Student: What are the two sequences?

Tutor: The target is a bacterial glycosyl transferase family 28 C-terminal domain-containing protein: MVTGGSKGAHSINMAVMKHLNQLLEMTQIIHITGEHDWEEIEKNTSQLPNELKKNYHAMPYLHDMGAALASADLVLSRAGASTLGEYPFFELPAILVPYPYAWRYQKVNADYLAERNAAIILQDELLKNELLSIIKDILMNENKRQSMKVAMKNLSDPNAADFIASQLVELAGEQPL

The starting design is a 79-residue minibinder: NKPLKKLAKVSIKLLKKPYKKEVRNKIISAAMAILKRQGMMSNKEFREIFIDIKKGKISQKEIDDIIALLEQALKKLSQ

Co-folded model of the target and the binder:
Amino acid sequence: MVTGGSKGAHSINMAVMKHLNQLLEMTQIIHITGEHDWEEIEKNTSQLPNELKKNYHAMPYLHDMGAALASADLVLSRAGASTLGEYPFFELPAILVPYPYAWRYQKVNADYLAERNAAIILQDELLKNELLSIIKDILMNENKRQSMKVAMKNLSDPNAADFIASQLVELAGEQPL
Amino acid sequence: NKPLKKLAKVSIKLLKKPYKKEVRNKIISAAMAILKRQGMMSNKEFREIFIDIKKGKISQKEIDDIIALLEQALKKLSQ
Repeated sequence: MVTGGSKGAHSINMAVMKHLNQLLEMTQIIHITGEHDWEEIEKNTSQLPNELKKNYHAMPYLHDMGAALASADLVLSRAGASTLGEYPFFELPAILVPYPYAWRYQKVNADYLAERNAAIILQDELLKNELLSIIKDILMNENKRQSMKVAMKNLSDPNAADFIASQLVELAGEQPL
Repeated sequence: NKPLKKLAKVSIKLLKKPYKKEVRNKIISAAMAILKRQGMMSNKEFREIFIDIKKGKISQKEIDDIIALLEQALKKLSQ
């Protein structure tokens, strides 16, 4: 799964597009591009061979992230605030690309996860040259993926499920439990 | 395991009721998180549900299957 933050999916999107054929030969991709890059990406991917196109699920926006997070073995994203809650709860290994310049909180989030073996930090300027090899290393090494999954599981807030349950009850218009 | 059991119970209860598409999809997403943590579905099965949600075509059979798996997960969590 590939997703961008509010400010800066472009460098991530372009790195993915550079390697798209090689990536689609080894994995399926759910790609949330953001609205800015969507038209260009849709145009450039319309010419993919049908055998690769079936592995590529791209969209400009996704309203409901939970289904995509559940279906993924690996996420590539910015290191936004949701990386400390959602990725641990879904036990989802991550490649985190902190946003340059306005990155203070993203770097803290990324470092927290990376120091605990839950994520790999990939600097924005290294995306073009290193993304493919990092994805291959994680996807082809089940022990590494499993170690990262366990690390994410251990970082999950023990009260997250209670909080989610209360939010669902409130959203559905039911009585509090 | 207590918070996960609570979330599973809430998810089962809410999935048995009709809701607007947005609310239903949020309930399904919470259910899928539980099922993933308990190893109840393959990633391929999750992707099939994701695609059906995105198309707005999730069936009552798919919802009933999710409920059945949640009931199995809840039983396992209670051991």

Student: Where does it sit?

Tutor: Its first helix lies along the target helix running from Ala161 to Ala172. Its second reaches target Leu171, Gly66, Ala67, Phe89 and Phe90, and its third covers target Ala70, Ser71 and the strand residues Ile30, His57 and Met59. All structures and binding changes here come from computer prediction, not measurement. Each step mutates the template, meaning the best design so far.

Student: The first step is Pro3Glu/Val10Ala, in the first helix. Pro3 rests on target Ala161 and Asp162, and Val10 on target Ala165, Val169 and Leu177. What happens?

Tutor: Predicted affinity decreases, and the binder has no reliable pose from which to read contacts. Glutamate might repel Asp162, and alanine might underfill the nonpolar patch, but their effects can't be separated.

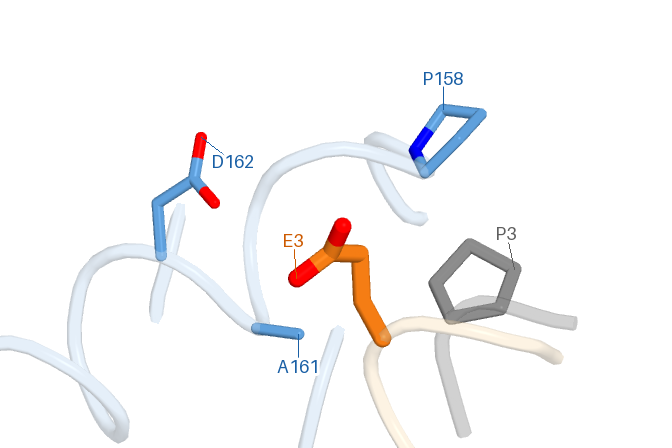
Pro3Glu near target Pro158, Ala161 and Asp162, with the old side chain gray, the new one orange and target residues blue. Only one of the repeated predictions is pictured each time, with dashes for its possible hydrogen bonds; the text counts only contacts that most of the models share.

Student: What about Arg47Phe, in the third helix? The arginine lies against target Gln28 and Ser71.

Tutor: It is predicted to bind better and becomes the template. Phenylalanine keeps those neighbors and adds target Ile30 and His57. A flat, nonpolar ring probably suits this strand surface better than a flexible, charged chain.

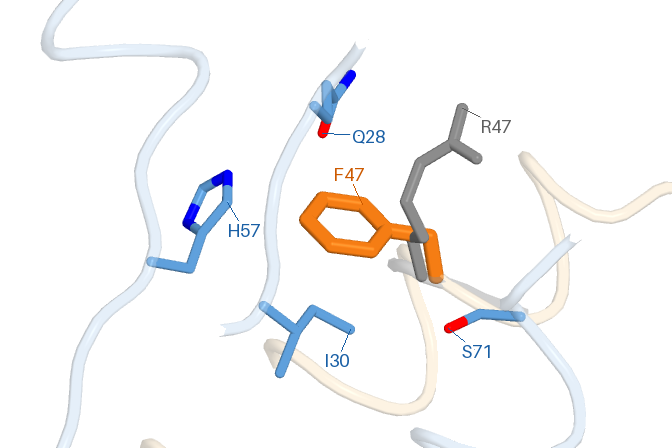
Arg47Phe with target Gln28, Ile30, His57 and Ser71.

Student: Next is Val23Ile, in the second helix, where valine contacts target Leu171 and Gln175.

Tutor: Predicted affinity is about the same, so the template stays. Isoleucine only grazes Leu171, and its extra carbon apparently finds nothing useful to fill.

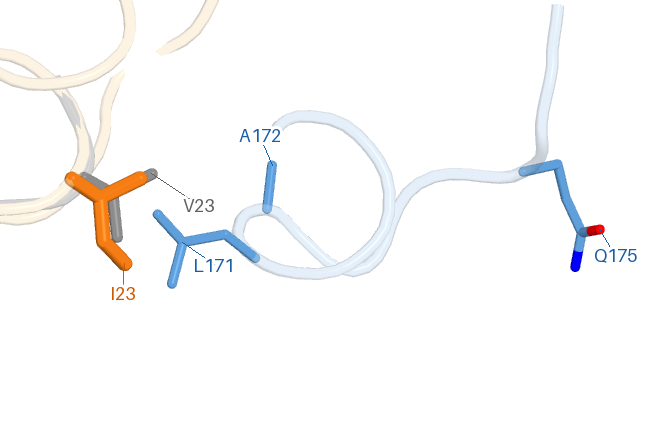
Val23Ile with target Leu171, Ala172 and Gln175.

Student: And Leu7Ala/Asn43His? Leu7 nestles against target Ala161, Ile164 and Ala165, while Asn43 touches target Ser71 and hydrogen-bonds to Asp73.

Tutor: This is a much poorer predicted binder. Histidine keeps the bond to Asp73, but alanine reaches only Ala165. Lost nonpolar packing at position 7 is a plausible cause, though histidine may contribute.

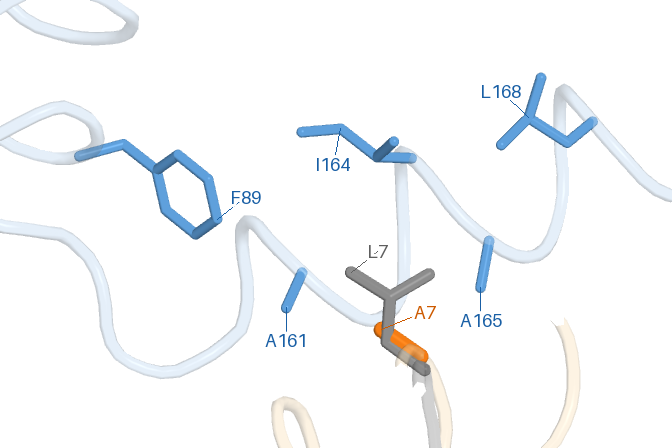
Leu7Ala with target Phe89, Ala161, Ile164, Ala165 and Leu168.

Student: What does Ile53Met do? That third-helix isoleucine just brushes target Ala67.

Tutor: It leaves predicted binding essentially unchanged and isn't kept. Methionine reaches target Asp64 and Ala67, while binder Lys26 loses its salt bridge to Asp64. The gain and loss may cancel.

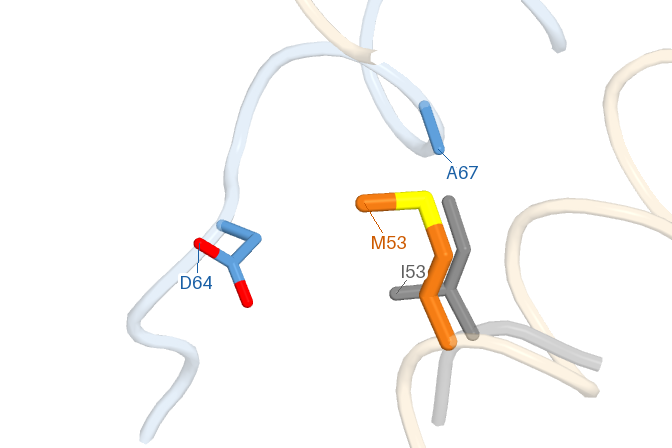
Ile53Met with target Asp64 and Ala67.

Student: Then comes Lys6Asp. The lysine forms a salt bridge with target Asp162 and leans on Ala165.

Tutor: The variant is predicted to bind worse. Aspartate makes no lasting target contact, and binder Val10 loses touch with target Ala165 and Val169. Replacing an attractive charge pair with two neighboring negative charges is the likely problem.

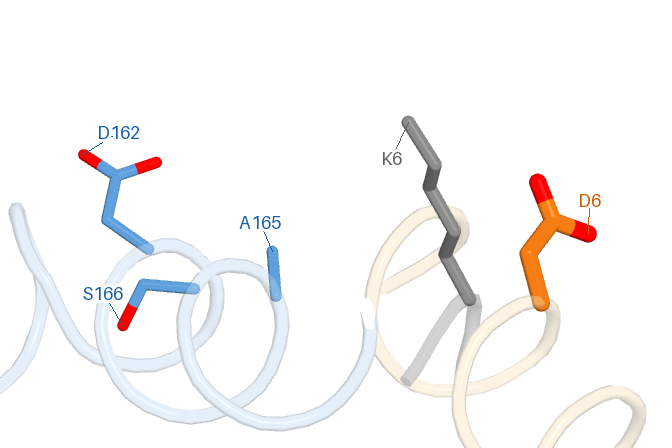
Lys6Asp with target Asp162, Ala165 and Ser166.

Student: How about Lys6Arg/Ser11Leu? Lys6 again starts paired with target Asp162, and Ser11 hardly meets target Leu168.

Tutor: Predicted affinity increases, and both mutations enter the template. Arginine keeps the salt bridge, while leucine still only skims Leu168. Preserving the positive charge makes chemical sense, but the contacts don't show which mutation supplies the gain.

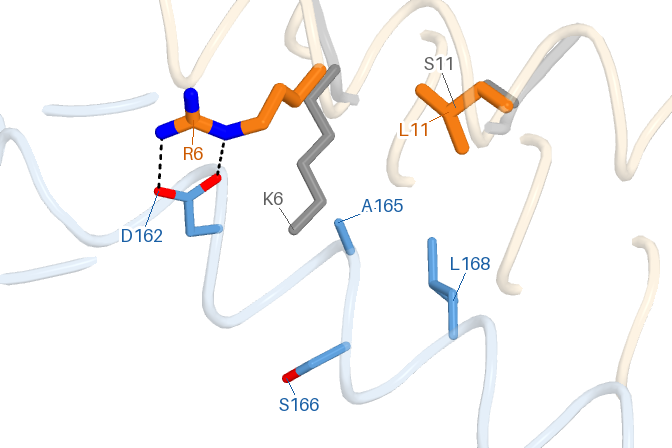
Lys6Arg/Ser11Leu with target Asp162, Ala165, Ser166 and Leu168.

Student: What of Lys26Phe, in the second helix? This lysine bridges to target Asp64 and lies along Leu171.

Tutor: It is predicted to bind far worse. The ring contacts target Leu168 and Leu171 but cannot pair with Asp64. Lysine seems suited to this boundary, offering a hydrocarbon stem to the leucine and a charged tip to the acid. The bridge also disappeared with Ile53Met at no net cost, so the ring's bulk may matter too.

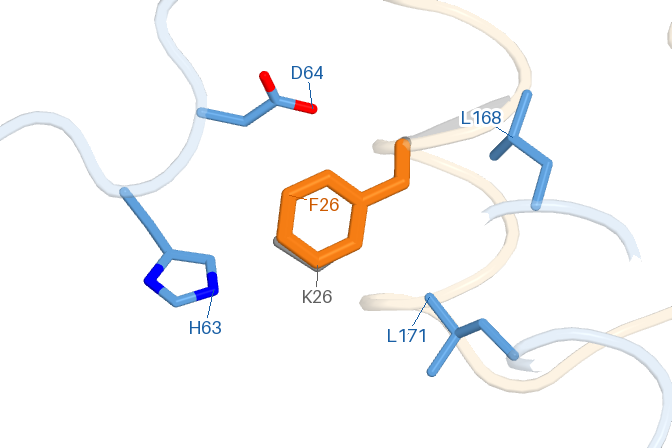
Lys26Phe with target His63, Asp64, Leu168 and Leu171.

Student: In the same helix, what about Glu22His/Ser29Phe? Glu22 grazes target Asp64, and Ser29 lightly touches target Asp64 through Ala67, plus Phe90.

Tutor: Predicted affinity decreases sharply. Histidine has no consistent partner. Phenylalanine presses on Asp64 and Ala67, and binder Met32 loses target Gly66 and Ala67. The ring may wedge apart closely fitting surfaces, although it isn't tried alone.

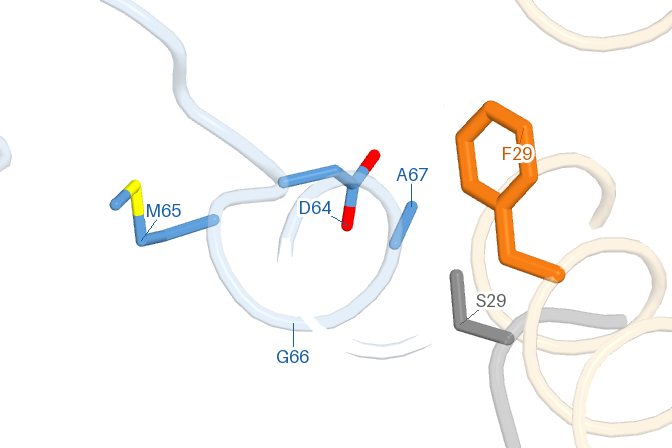
Ser29Phe with target Asp64, Met65, Gly66 and Ala67.

Student: Next is Leu7Ile/Met32Val. Leu7 sits on target Ala161, Ile164 and Ala165, and Met32 covers target Gly66 and Ala67.

Tutor: The result is a far poorer predicted binder, with no dependable placement on the target. Both replacements branch close to the backbone, which could alter their fit or weaken the helices, but that is conjecture.

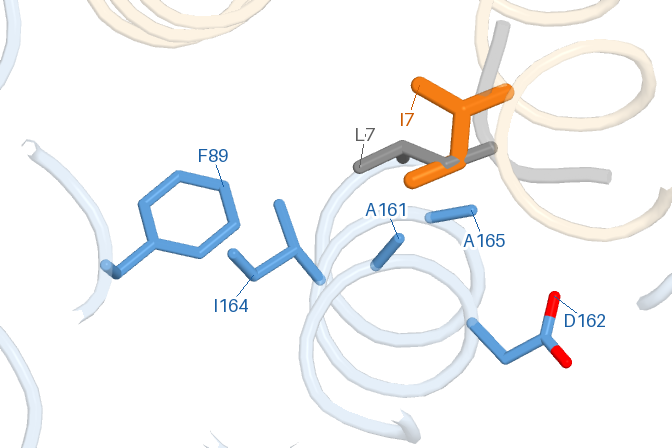
Leu7Ile with target Phe89, Ala161, Asp162, Ile164 and Ala165.

Student: And Leu14His, toward the end of the first helix? The leucine rests against target Leu168.

Tutor: Predicted affinity decreases. Histidine gives up Leu168 and merely brushes target Val169 and Ala172. A polar ring is probably a poor match for this greasy stretch.

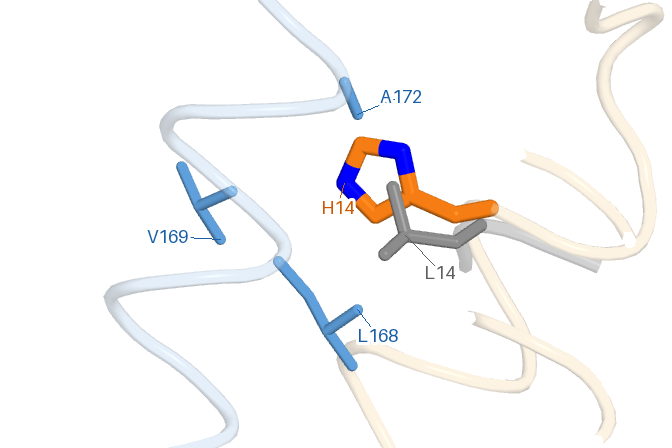
Leu14His with target Leu168, Val169 and Ala172.

Student: What happens with Arg6Thr/Phe46Tyr? Arg6 pairs with target Asp162, and Phe46, in the third helix, lies over target Ala70 and Ser71.

Tutor: That design is predicted to bind much worse. Tyrosine keeps both neighbors, while threonine loses the salt bridge and scarcely reaches target Asp162 and Leu177. This fits a preference for positive charge at position 6, though tyrosine's hydroxyl could also carry a cost.

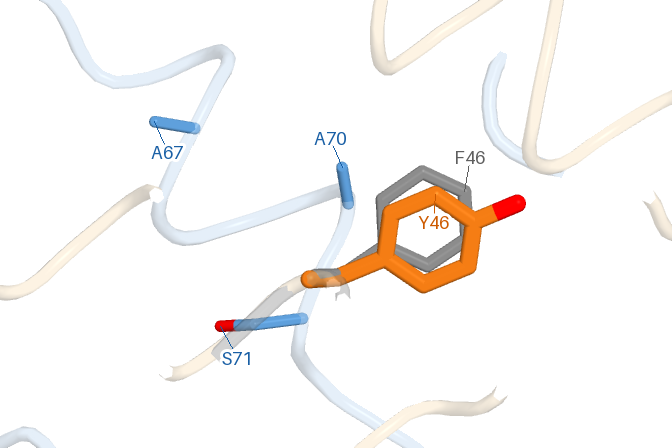
Phe46Tyr with target Ala67, Ala70 and Ser71.

Student: How about Phe46Val/Ile51Asn? Phe46 starts on target Ala70 and Ser71, and Ile51 makes slight contact with target His57.

Tutor: There is a large decrease in predicted affinity. Valine still meets Ala70 and Ser71, while asparagine finds no stable contact. Both mutations remove nonpolar surface from the third helix, which may explain the result.

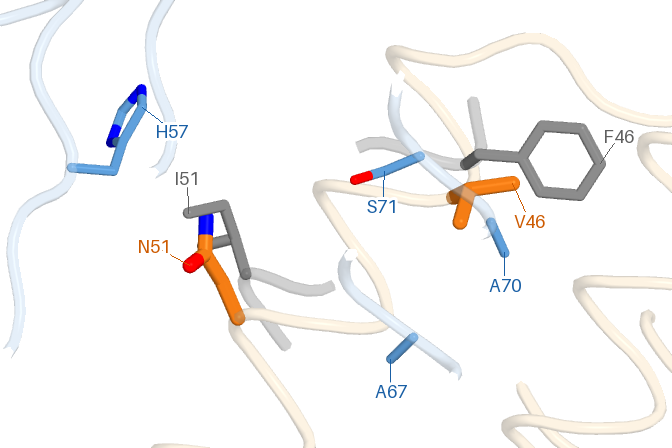
Phe46Val/Ile51Asn with target His57, Ala67, Ala70 and Ser71.

Student: Then there is Val23Leu/Ile49Asp. Val23 contacts target Leu171 and Ala172, and Ile49, in the third helix, grazes target Ala67.

Tutor: It is predicted to bind far worse, and its pose is too uncertain to interpret. Aspartate might put a charge in nonpolar surroundings, or leucine might fit badly where isoleucine was tolerated.

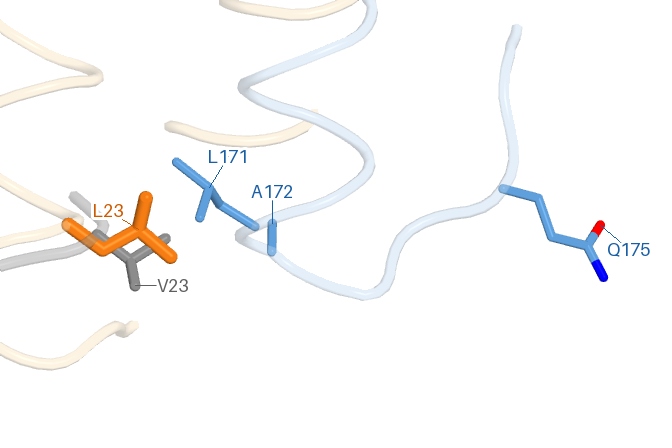
Val23Leu with target Leu171, Ala172 and Gln175.

Student: What about Ile27Val/Ala33Gly, in the second helix? Ile27 is only just in touch with target Leu168, and Ala33 sits against target Phe89 and Phe90.

Tutor: This is a better predicted binder, so both mutations are kept. Valine still skims Leu168, and glycine touches the two rings only lightly. Binder Tyr19 gains packing against target Glu174, while binder Lys36 loses some backbone hydrogen bonds to the target. Smaller residues might let the helix settle differently, but the contacts don't clearly explain the gain.

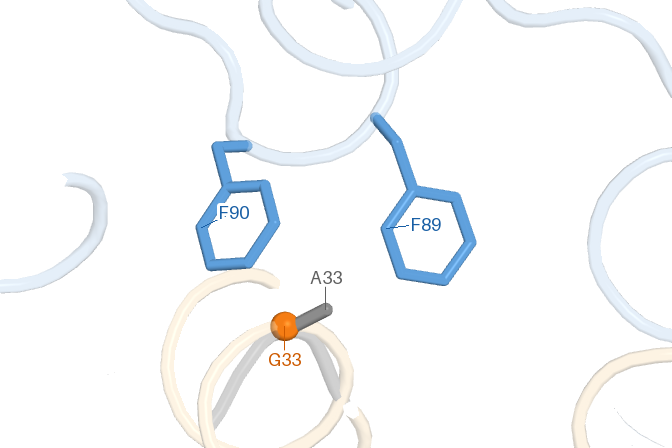
Ala33Gly with target Phe89 and Phe90.

Student: Which design is best overall?

Tutor: The one carrying Lys6Arg/Ser11Leu/Ile27Val/Ala33Gly/Arg47Phe. It is predicted to bind far better than the start, with a confidently modelled interface.

Its sequence is: NKPLKRLAKVLIKLLKKPYKKEVRNKVISAAMGILKRQGMMSNKEFFEIFIDIKKGKISQKEIDDIIALLEQALKKLSQ

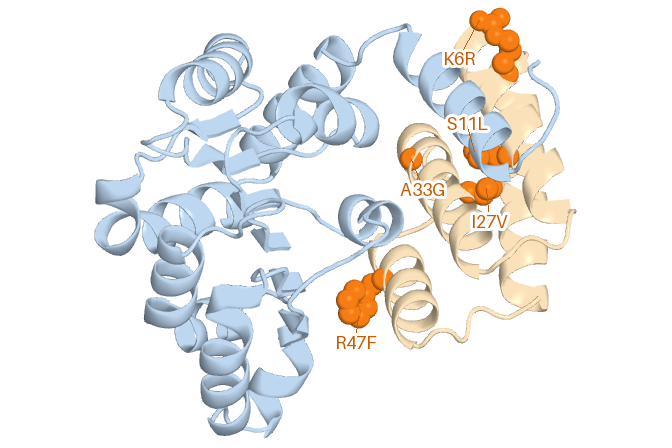
The final complex, with the target pale blue, the binder pale orange and side chains that differ from the start as orange spheres.

Student: So what does this target want from a binder?

Tutor: The predictions favor nonpolar packing bordered by matching charges. Binder Leu7, Val10, Leu14 and Val23 cover the target helix from Ala161 to Ala172, and Met32 lies over target Gly66 and Ala67. Binder Phe46, Phe47 and Phe50 spread across target Ala70, Ser71 and the neighboring strands. Single mutations support phenylalanine over arginine at 47 and leucine over histidine at 14.

They also favor a positive side chain at binder position 6, facing target Asp162, and lysine at 26, between target Asp64 and Leu171. Binder Lys17, Tyr19, Lys36, Arg37 and Asn43 add polar links, though their individual value is untested. Small residues appear to suit binder positions 29 and 33, on the evidence of paired mutations only.

Student: And what should a design avoid?

Tutor: The predictions most clearly disfavor aspartate at binder position 6, histidine at 14 and phenylalanine at 26. Less certainly, since these mutations come in pairs, they argue against shrinking 7, 10, 32 or 46, adding bulk at 29, and making 49 or 51 polar.